# An antibody Fv against a Weeksellaceae DUF5348 protein

The surface covered by this antibody Fv consisted of several β-strands and a neighboring loop rich in glutamate and glutamine. It belonged to a DUF5348 domain-containing protein from Weeksellaceae, and it offered acidic side chains, aromatic rings and exposed backbone. All structures and binding effects described here were predicted, and none was measured.

Target sequence: MTEYHVIFEVLKIEQELEQGSTIQIGERFVGLYYLDNKEIHFTDDNGQEWIFYDGDTCSIISKI

Starting design: VH: QVQLVQSGAEVKKPGSSVKVSCKASGGSFKYAVIHWVRQAPGQGLEYLGYIILYFGTANYNEKFKGRVTITADKSTSTAYMELSSLRSEDTAVYYCARRIKSARGGLDNYWGQGTMVTVSS VL: DVVMTQSPLSLPVTLGQPASISCRSSQSLLHSNGNNYLYWFQQRPGQSPRRLIYKVSNRDSGVPDRFSGSGSGTDFTLKISRVEAEDVGVYYCMQRSQGRWTFGQGTKLEIK

Predicted structure:
Amino acid sequence: MTEYHVIFEVLKIEQELEQGSTIQIGERFVGLYYLDNKEIHFTDDNGQEWIFYDGDTCSIISKI
Amino acid sequence: QVQLVQSGAEVKKPGSSVKVSCKASGGSFKYAVIHWVRQAPGQGLEYLGYIILYFGTANYNEKFKGRVTITADKSTSTAYMELSSLRSEDTAVYYCARRIKSARGGLDNYWGQGTMVTVSS
Amino acid sequence: DVVMTQSPLSLPVTLGQPASISCRSSQSLLHSNGNNYLYWFQQRPGQSPRRLIYKVSNRDSGVPDRFSGSGSGTDFTLKISRVEAEDVGVYYCMQRSQGRWTFGQGTKLEIK
């Protein structure tokens, strides 16, 4: 299973955000991209685990 | 899919300590957040704390601060909860749990099978 | 610390009749964005807890529509419109603050 860190940009959020969340459309974060299922896994500043989907809810800006 | 598998039941004497493991499998583990909850026989659920596996940082319920230590081994995707200075009222089933949000919506909650810890003289 | 208080603690119900469980928090759960971070869990006999409702009124996937949640601020309610045999178990409200979870005492639902 191939995975690597990426900078991704949030494109769409169909999930409600927690108090104090910095997640918003257009923001960029570092996450772990799983190539096989095109998922990006990210844990926010509140310790909440997220899955973003490459080509749908986010786009990959660069590989790290 | 995502599974949390806990170590087996333990019988302990008062004043000793116990360390319960929770191995995460299926799906991503690196950024996993593992929560710990206990339930004494016939009682409700009581929160102990969580750990973010990637960072190794733990957050504790203040009721247990000083007696509970939550740690992680990233290489095995395993979280540990250690409770010291055991008393009979610490007899409980100890659960680990994981919560994941999807940007497409929905929430997934996964619970381990539980680990019975019995504290008796 | 936020204290979550449930009532009743024991709830015998006739099959097919409604059930109602109250949960009160010691502090308002209302976030400035208008959301209340209040959750309901079901624990069937011999099983691990399962989340039913998130953020007051949103049913999780696979939760029957006979379950509904309501409330705001400090007062919240879980309703079951028609109790079925599989609904037997203990129901917990839970709030989340700074990643920490706080549970109510639980309400044991039984068929009488």

Binder residues carry the prefix HC (heavy chain) or LC (light chain), and unprefixed residues belong to the target. Numbering is sequential along each chain.

In the starting model, CDR-H3 paired its backbone with E49 and I51, CDR-H1 lay over H5, L32, Y34 and H41, and the light chain met the loop from E16 to Q19.

## LC Y37L

LC Y37, in CDR-L1, rested against E18 and hydrogen-bonded to the backbone of L17 and Q19. Changing it to leucine reduced predicted binding relative to the starting design. Leucine made no lasting contact, and the salt bridge from LC K55 to E16 also disappeared. A side chain unable to form hydrogen bonds probably suited this polar loop poorly.

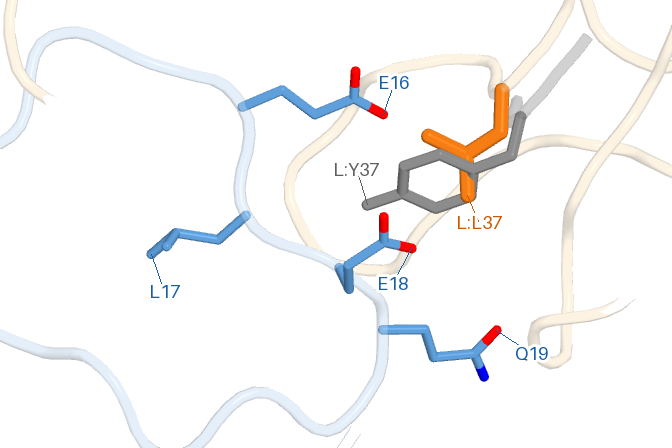
LC Y37L beside target E16, L17, E18 and Q19, with the old side chain gray, the new one orange and target residues blue. Throughout, dashed lines are the polar contacts of just the one model drawn; some don't hold up in repeat predictions, and the text doesn't count them.

## HC A32S

Serine added a hydroxyl to HC A32, a CDR-H1 residue that only grazed E49. The change was computed to be unfavorable. Serine stayed just as marginal to the interface, and HC K30 gained a salt bridge to E3, so the contacts did not explain the loss.

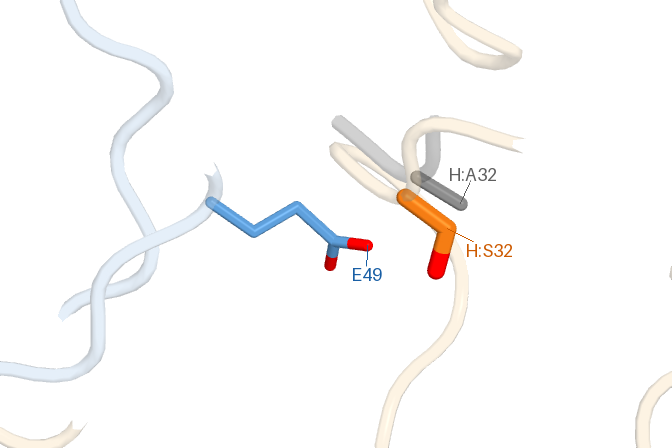
HC A32S shown with target E49.

## HC A103K

In CDR-H3, HC A103 sat against F52 and T57 while its backbone bonded to those of E14 and I51. Lysine here was expected to reduce affinity greatly. The variant could not be placed reliably on the target, which left its contacts unknown. Most likely, a long, charged side chain did not fit where the backbones came so close.

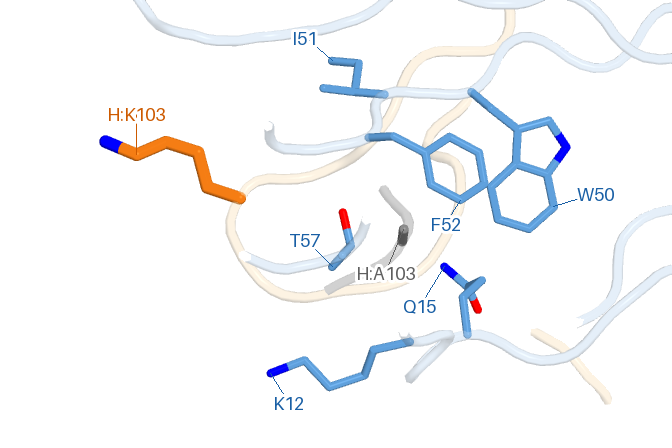
HC A103K laid onto the earlier design's pose, near target I51, F52 and T57.

## HC S28Q

HC S28, in CDR-H1, hydrogen-bonded to Y34 and touched both Y34 and H41. With glutamine in its place, predicted binding improved, and this variant became the best design so far. Glutamine kept the packing without the hydrogen bond, while HC K30 formed a salt bridge with E3 and HC Y31 reached H41. The benefit may have come from how the surrounding loop settled.

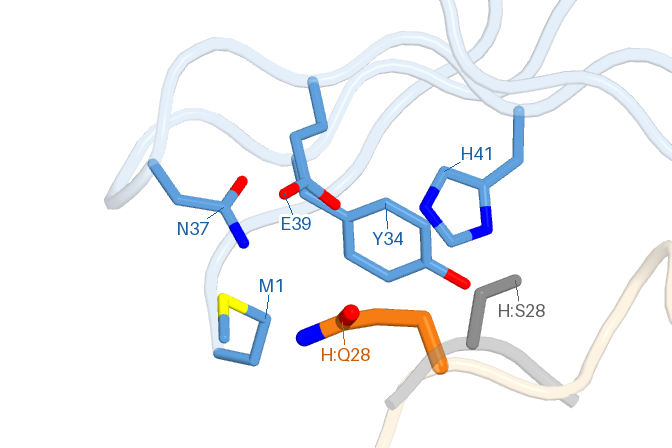
HC S28Q with target residues including Y34 and H41.

## HC V33T

Threonine, similar in shape to valine but polar, replaced HC V33, whose backbone hydrogen-bonded to E49 from CDR-H1. The change was computed to be strongly unfavorable. Threonine bonded to the backbone of G47 instead, and E16 lost its hydrogen bond to LC N35 and its salt bridge to LC K55. The new bond may have shifted the Fv enough to disturb the light chain.

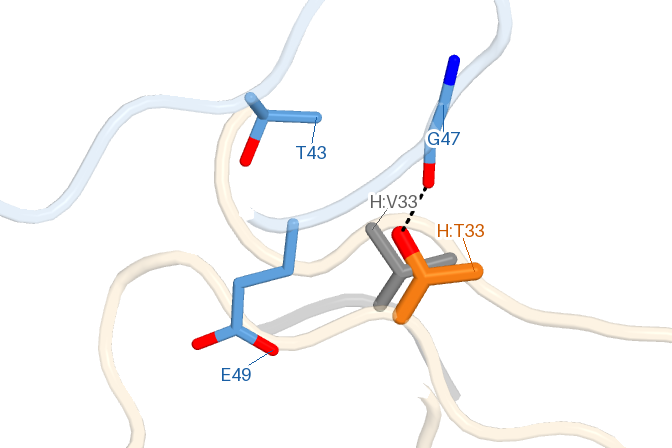
HC V33T alongside target T43, G47 and E49.

## HC K101Q

HC K101, in CDR-H3, lay against Q15, Q48 and W50, formed a salt bridge with E18 and hydrogen-bonded to the backbone of E16. Substituting glutamine reduced predicted binding. The backbone pairing with E49 and I51 survived, as did much of the packing, but the salt bridge and the E16 bond did not. New contacts, including a hydrogen bond from LC Y39 to E18, apparently could not make up for the missing charge.

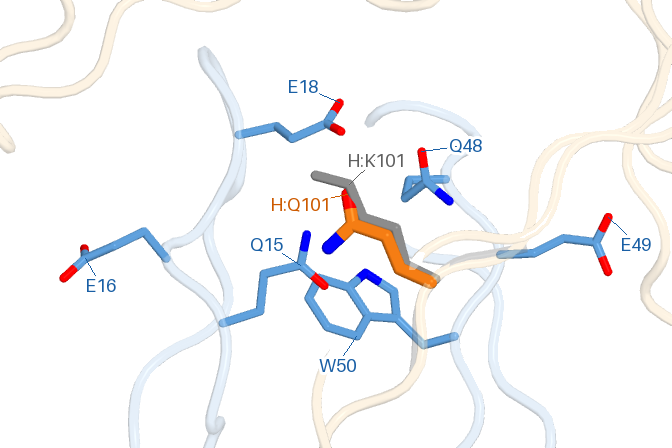
HC K101Q among target Q15, E16, E18, Q48, E49 and W50.

## HC A32P

HC A32, still only brushing E49, was next changed to proline, which restricts the backbone. Predicted binding was essentially unchanged, and alanine was kept. Proline hardly touched the target either, but its neighbors rearranged. HC F29 gained packing against H41 and I51, for example, while HC Y31 lost its hydrogen bond to H5. Gains and losses plausibly canceled.

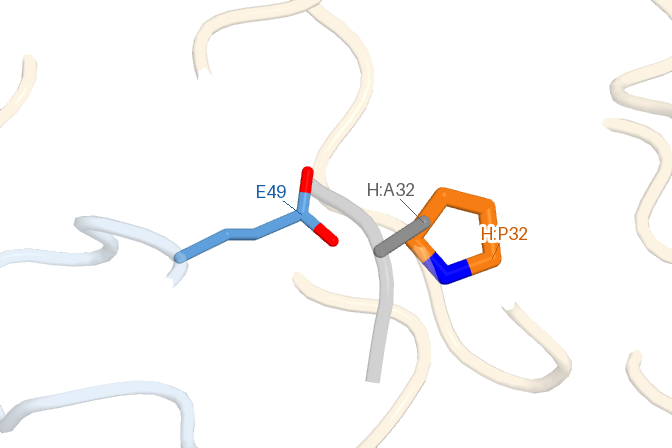
HC A32P next to target E49.

## HC R104F

HC R104, in CDR-H3, leaned on Y53 and formed a salt bridge with D56. Phenylalanine was expected to reduce affinity sharply. No trustworthy model of the complex emerged, so the reason remained tentative: an aromatic ring might still have packed against Y53, but it had no charge to offer D56.

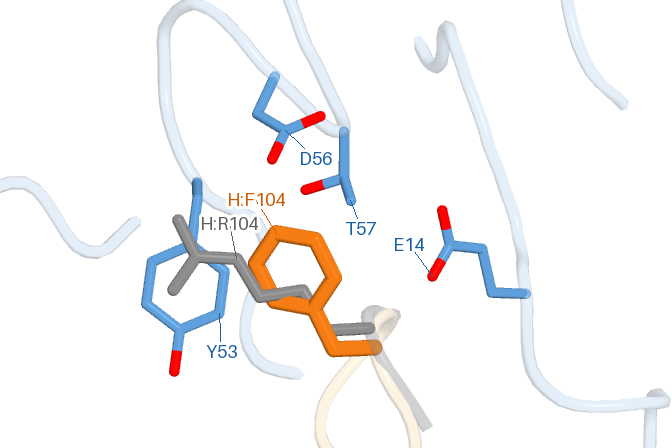
HC R104F with target E14, Y53, D56 and T57.

## LC R96N

From CDR-L3, LC R96 supplied another salt bridge to E18. Exchanging it for asparagine was computed to be unfavorable. The shorter, neutral side chain scarcely reached E18, and LC N35 lost its hydrogen bond to E16. This suggested that a positive charge was useful here even with two heavy-chain partners for E18 nearby.

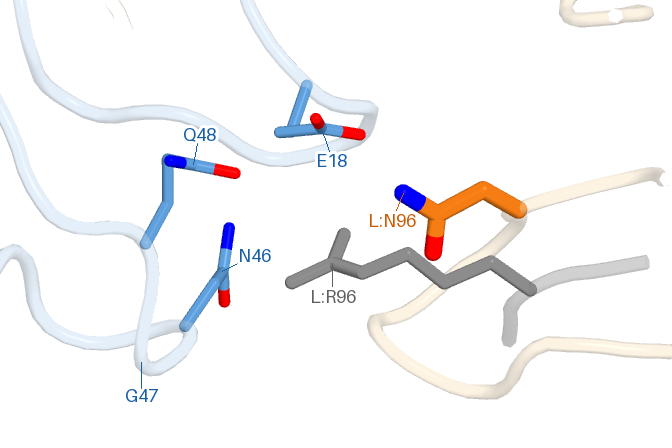
LC R96N near target E18, N46, G47 and Q48.

## LC S32I

Isoleucine replaced LC S32, a CDR-L1 residue whose backbone hydrogen-bonded to Q19. Predicted binding stayed about the same, and the change was not carried forward. Isoleucine had no persistent contact with the target, which implied that the Q19 bond had contributed little.

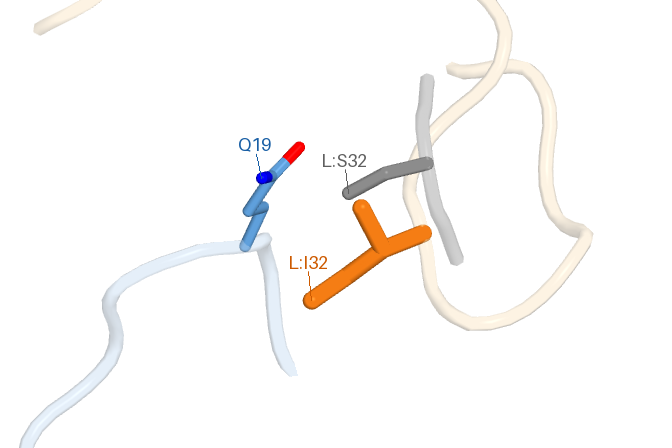
LC S32I shown with target Q19.

## LC N35I

In the same loop, LC N35 hydrogen-bonded to E16. Changing it to isoleucine was computed to be roughly neutral, so asparagine stayed. Isoleucine only skimmed E16, while HC Q28 picked up a contact with M1 and HC Y31 one with G31. Either the lost bond mattered little or these distant gains offset it.

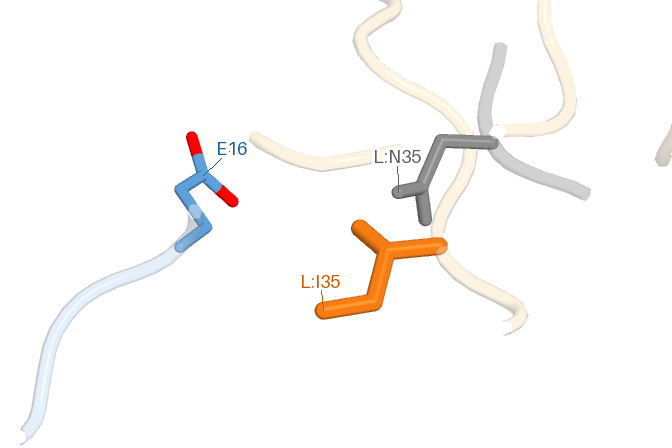
LC N35I beside target E16.

## HC Q28T

HC Q28, introduced earlier and lying against Y34 and H41, was changed to threonine. This was expected to enhance affinity, and the variant became the best design so far.

Threonine itself made only faint contact with those two residues. Elsewhere, HC R99 packed against Q48, LC Y37 against L17, and LC Y39 replaced LC N35 as a hydrogen-bond partner of E16. The contacts from HC K30 to E3 and from HC Y31 to H41 vanished, so neither seemed essential. Local contacts did not explain the gain, which may have reflected a different seating of the Fv.

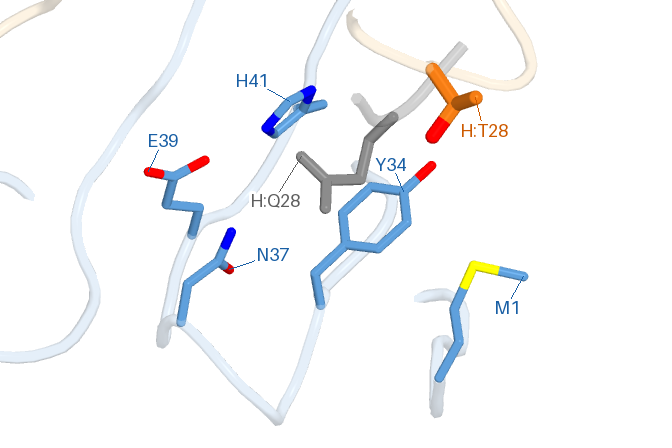
HC Q28T with target residues including Y34 and H41.

## HC K101Q

Glutamine was tried again at HC K101, which now packed against E16 in addition to its earlier contacts. Predicted binding was again reduced. Glutamine hydrogen-bonded to E18 this time and kept the backbone pairing, but both it and LC Y39 lost touch with E16. A neutral hydrogen bond appeared to be a poor substitute for the salt bridge.

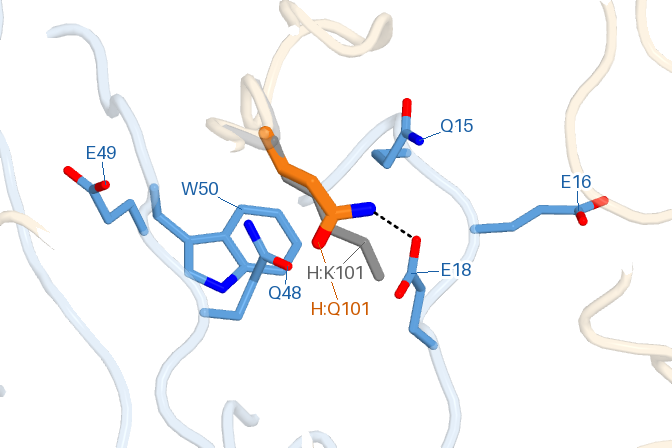
HC K101Q with target residues including E16, E18, Q48 and W50.

## HC K101S

The same lysine, spanning Q15, E16, E18, Q48 and W50, was then shortened to serine. A large reduction in predicted binding followed. Serine kept the backbone pairing, touched W50 and hydrogen-bonded to Q48, but it no longer reached the acidic loop, and HC R99 lost part of its hold on Q48. Losing length as well as charge probably explained why serine fared worse than glutamine.

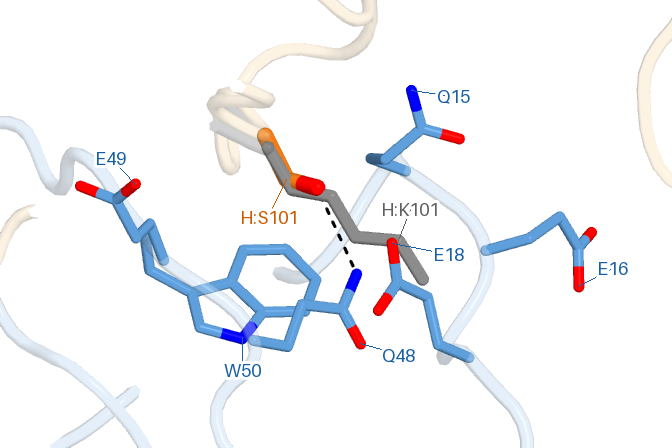
HC K101S among target Q15, E16, E18, Q48, E49 and W50.

## LC Y37S

By now LC Y37 lay along E16, L17 and E18 and hydrogen-bonded to the backbone of L17. Replacing it with serine left predicted binding about unchanged, and tyrosine was retained. Serine gave up the ring's packing but bonded to E16 through both backbone and side chain. Those polar contacts seemed to compensate, suggesting that the ring was dispensable.

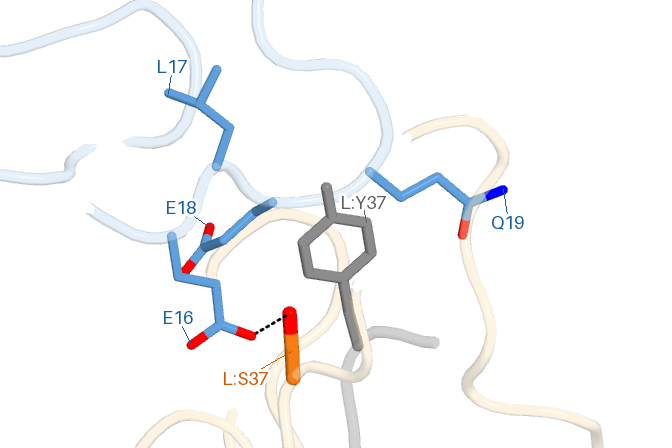
LC Y37S beside target E16, L17, E18 and Q19.

## LC Y37L

Leucine was tried again at LC Y37, where tyrosine still covered E16 through E18. The change was computed to be unfavorable. Leucine touched E16 but made no hydrogen bond, and LC Y39 and LC Y54 lost their packing against that glutamate. Together, the variants here suggested that hydrogen bonding to the loop mattered more than hydrophobic bulk.

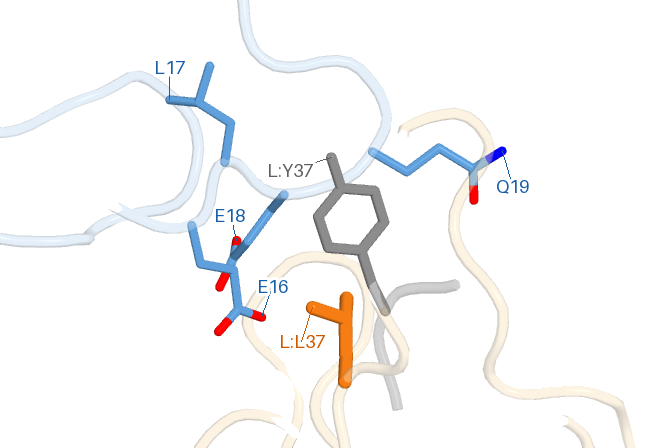
LC Y37L alongside target E16, L17, E18 and Q19.

## HC R99K

HC R99, in CDR-H3, formed a salt bridge with E18 and held Q48 through packing and through side-chain and backbone hydrogen bonds. Lysine, which carries the same charge, was expected to reduce affinity. Only the backbone bond to Q48 remained. Arginine's longer reach and broad guanidinium group probably let it engage both residues at once.

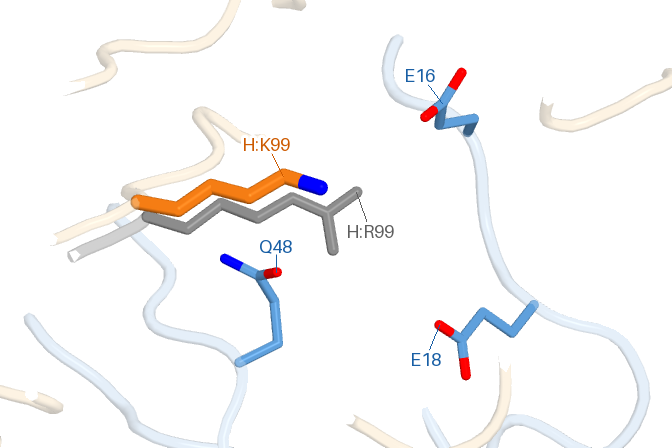
HC R99K with target E16, E18 and Q48.

## The final design and what the target wanted

The best design overall was the HC Q28T variant, which differed from the start by the single net change HC S28T. Its predicted binding was improved over the starting design, and its interface was modeled with confidence.

Final design: VH: QVQLVQSGAEVKKPGSSVKVSCKASGGTFKYAVIHWVRQAPGQGLEYLGYIILYFGTANYNEKFKGRVTITADKSTSTAYMELSSLRSEDTAVYYCARRIKSARGGLDNYWGQGTMVTVSS VL: DVVMTQSPLSLPVTLGQPASISCRSSQSLLHSNGNNYLYWFQQRPGQSPRRLIYKVSNRDSGVPDRFSGSGSGTDFTLKISRVEAEDVGVYYCMQRSQGRWTFGQGTKLEIK

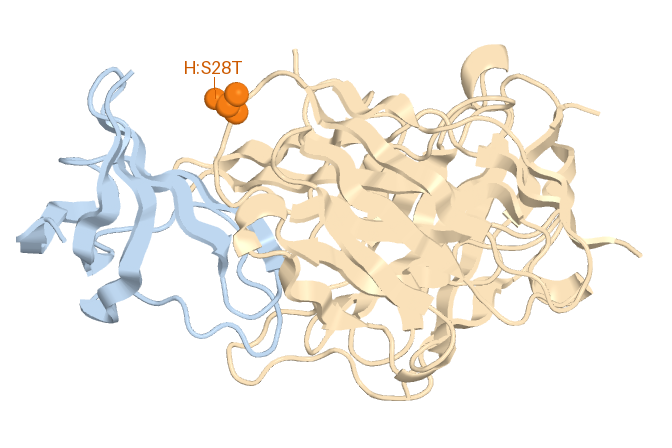
The final complex, with the target pale blue, the binder pale orange and the changed side chain, HC T28, as orange spheres.

The predictions favored a CDR-H3 paired with the backbone of E49 and I51, with a small side chain at HC A103 and long, positive ones facing the acidic residues. HC R99, HC K101 and LC R96 surrounded E18, and HC R104 met D56. Valine was preferred to threonine at HC V33, and LC Y37 did best as tyrosine or serine, both able to hydrogen-bond to the loop.

At the edge of the interface, HC position 28 gave the only predicted gains, with threonine ahead of glutamine and glutamine ahead of serine. LC S32 and LC N35 tolerated isoleucine, and HC A32 tolerated proline but not serine. The changes to avoid, on these predictions, were neutralizing the partners of E18 or D56, treating lysine as equivalent to arginine at HC R99, crowding HC A103, and putting leucine against the polar loop at LC Y37.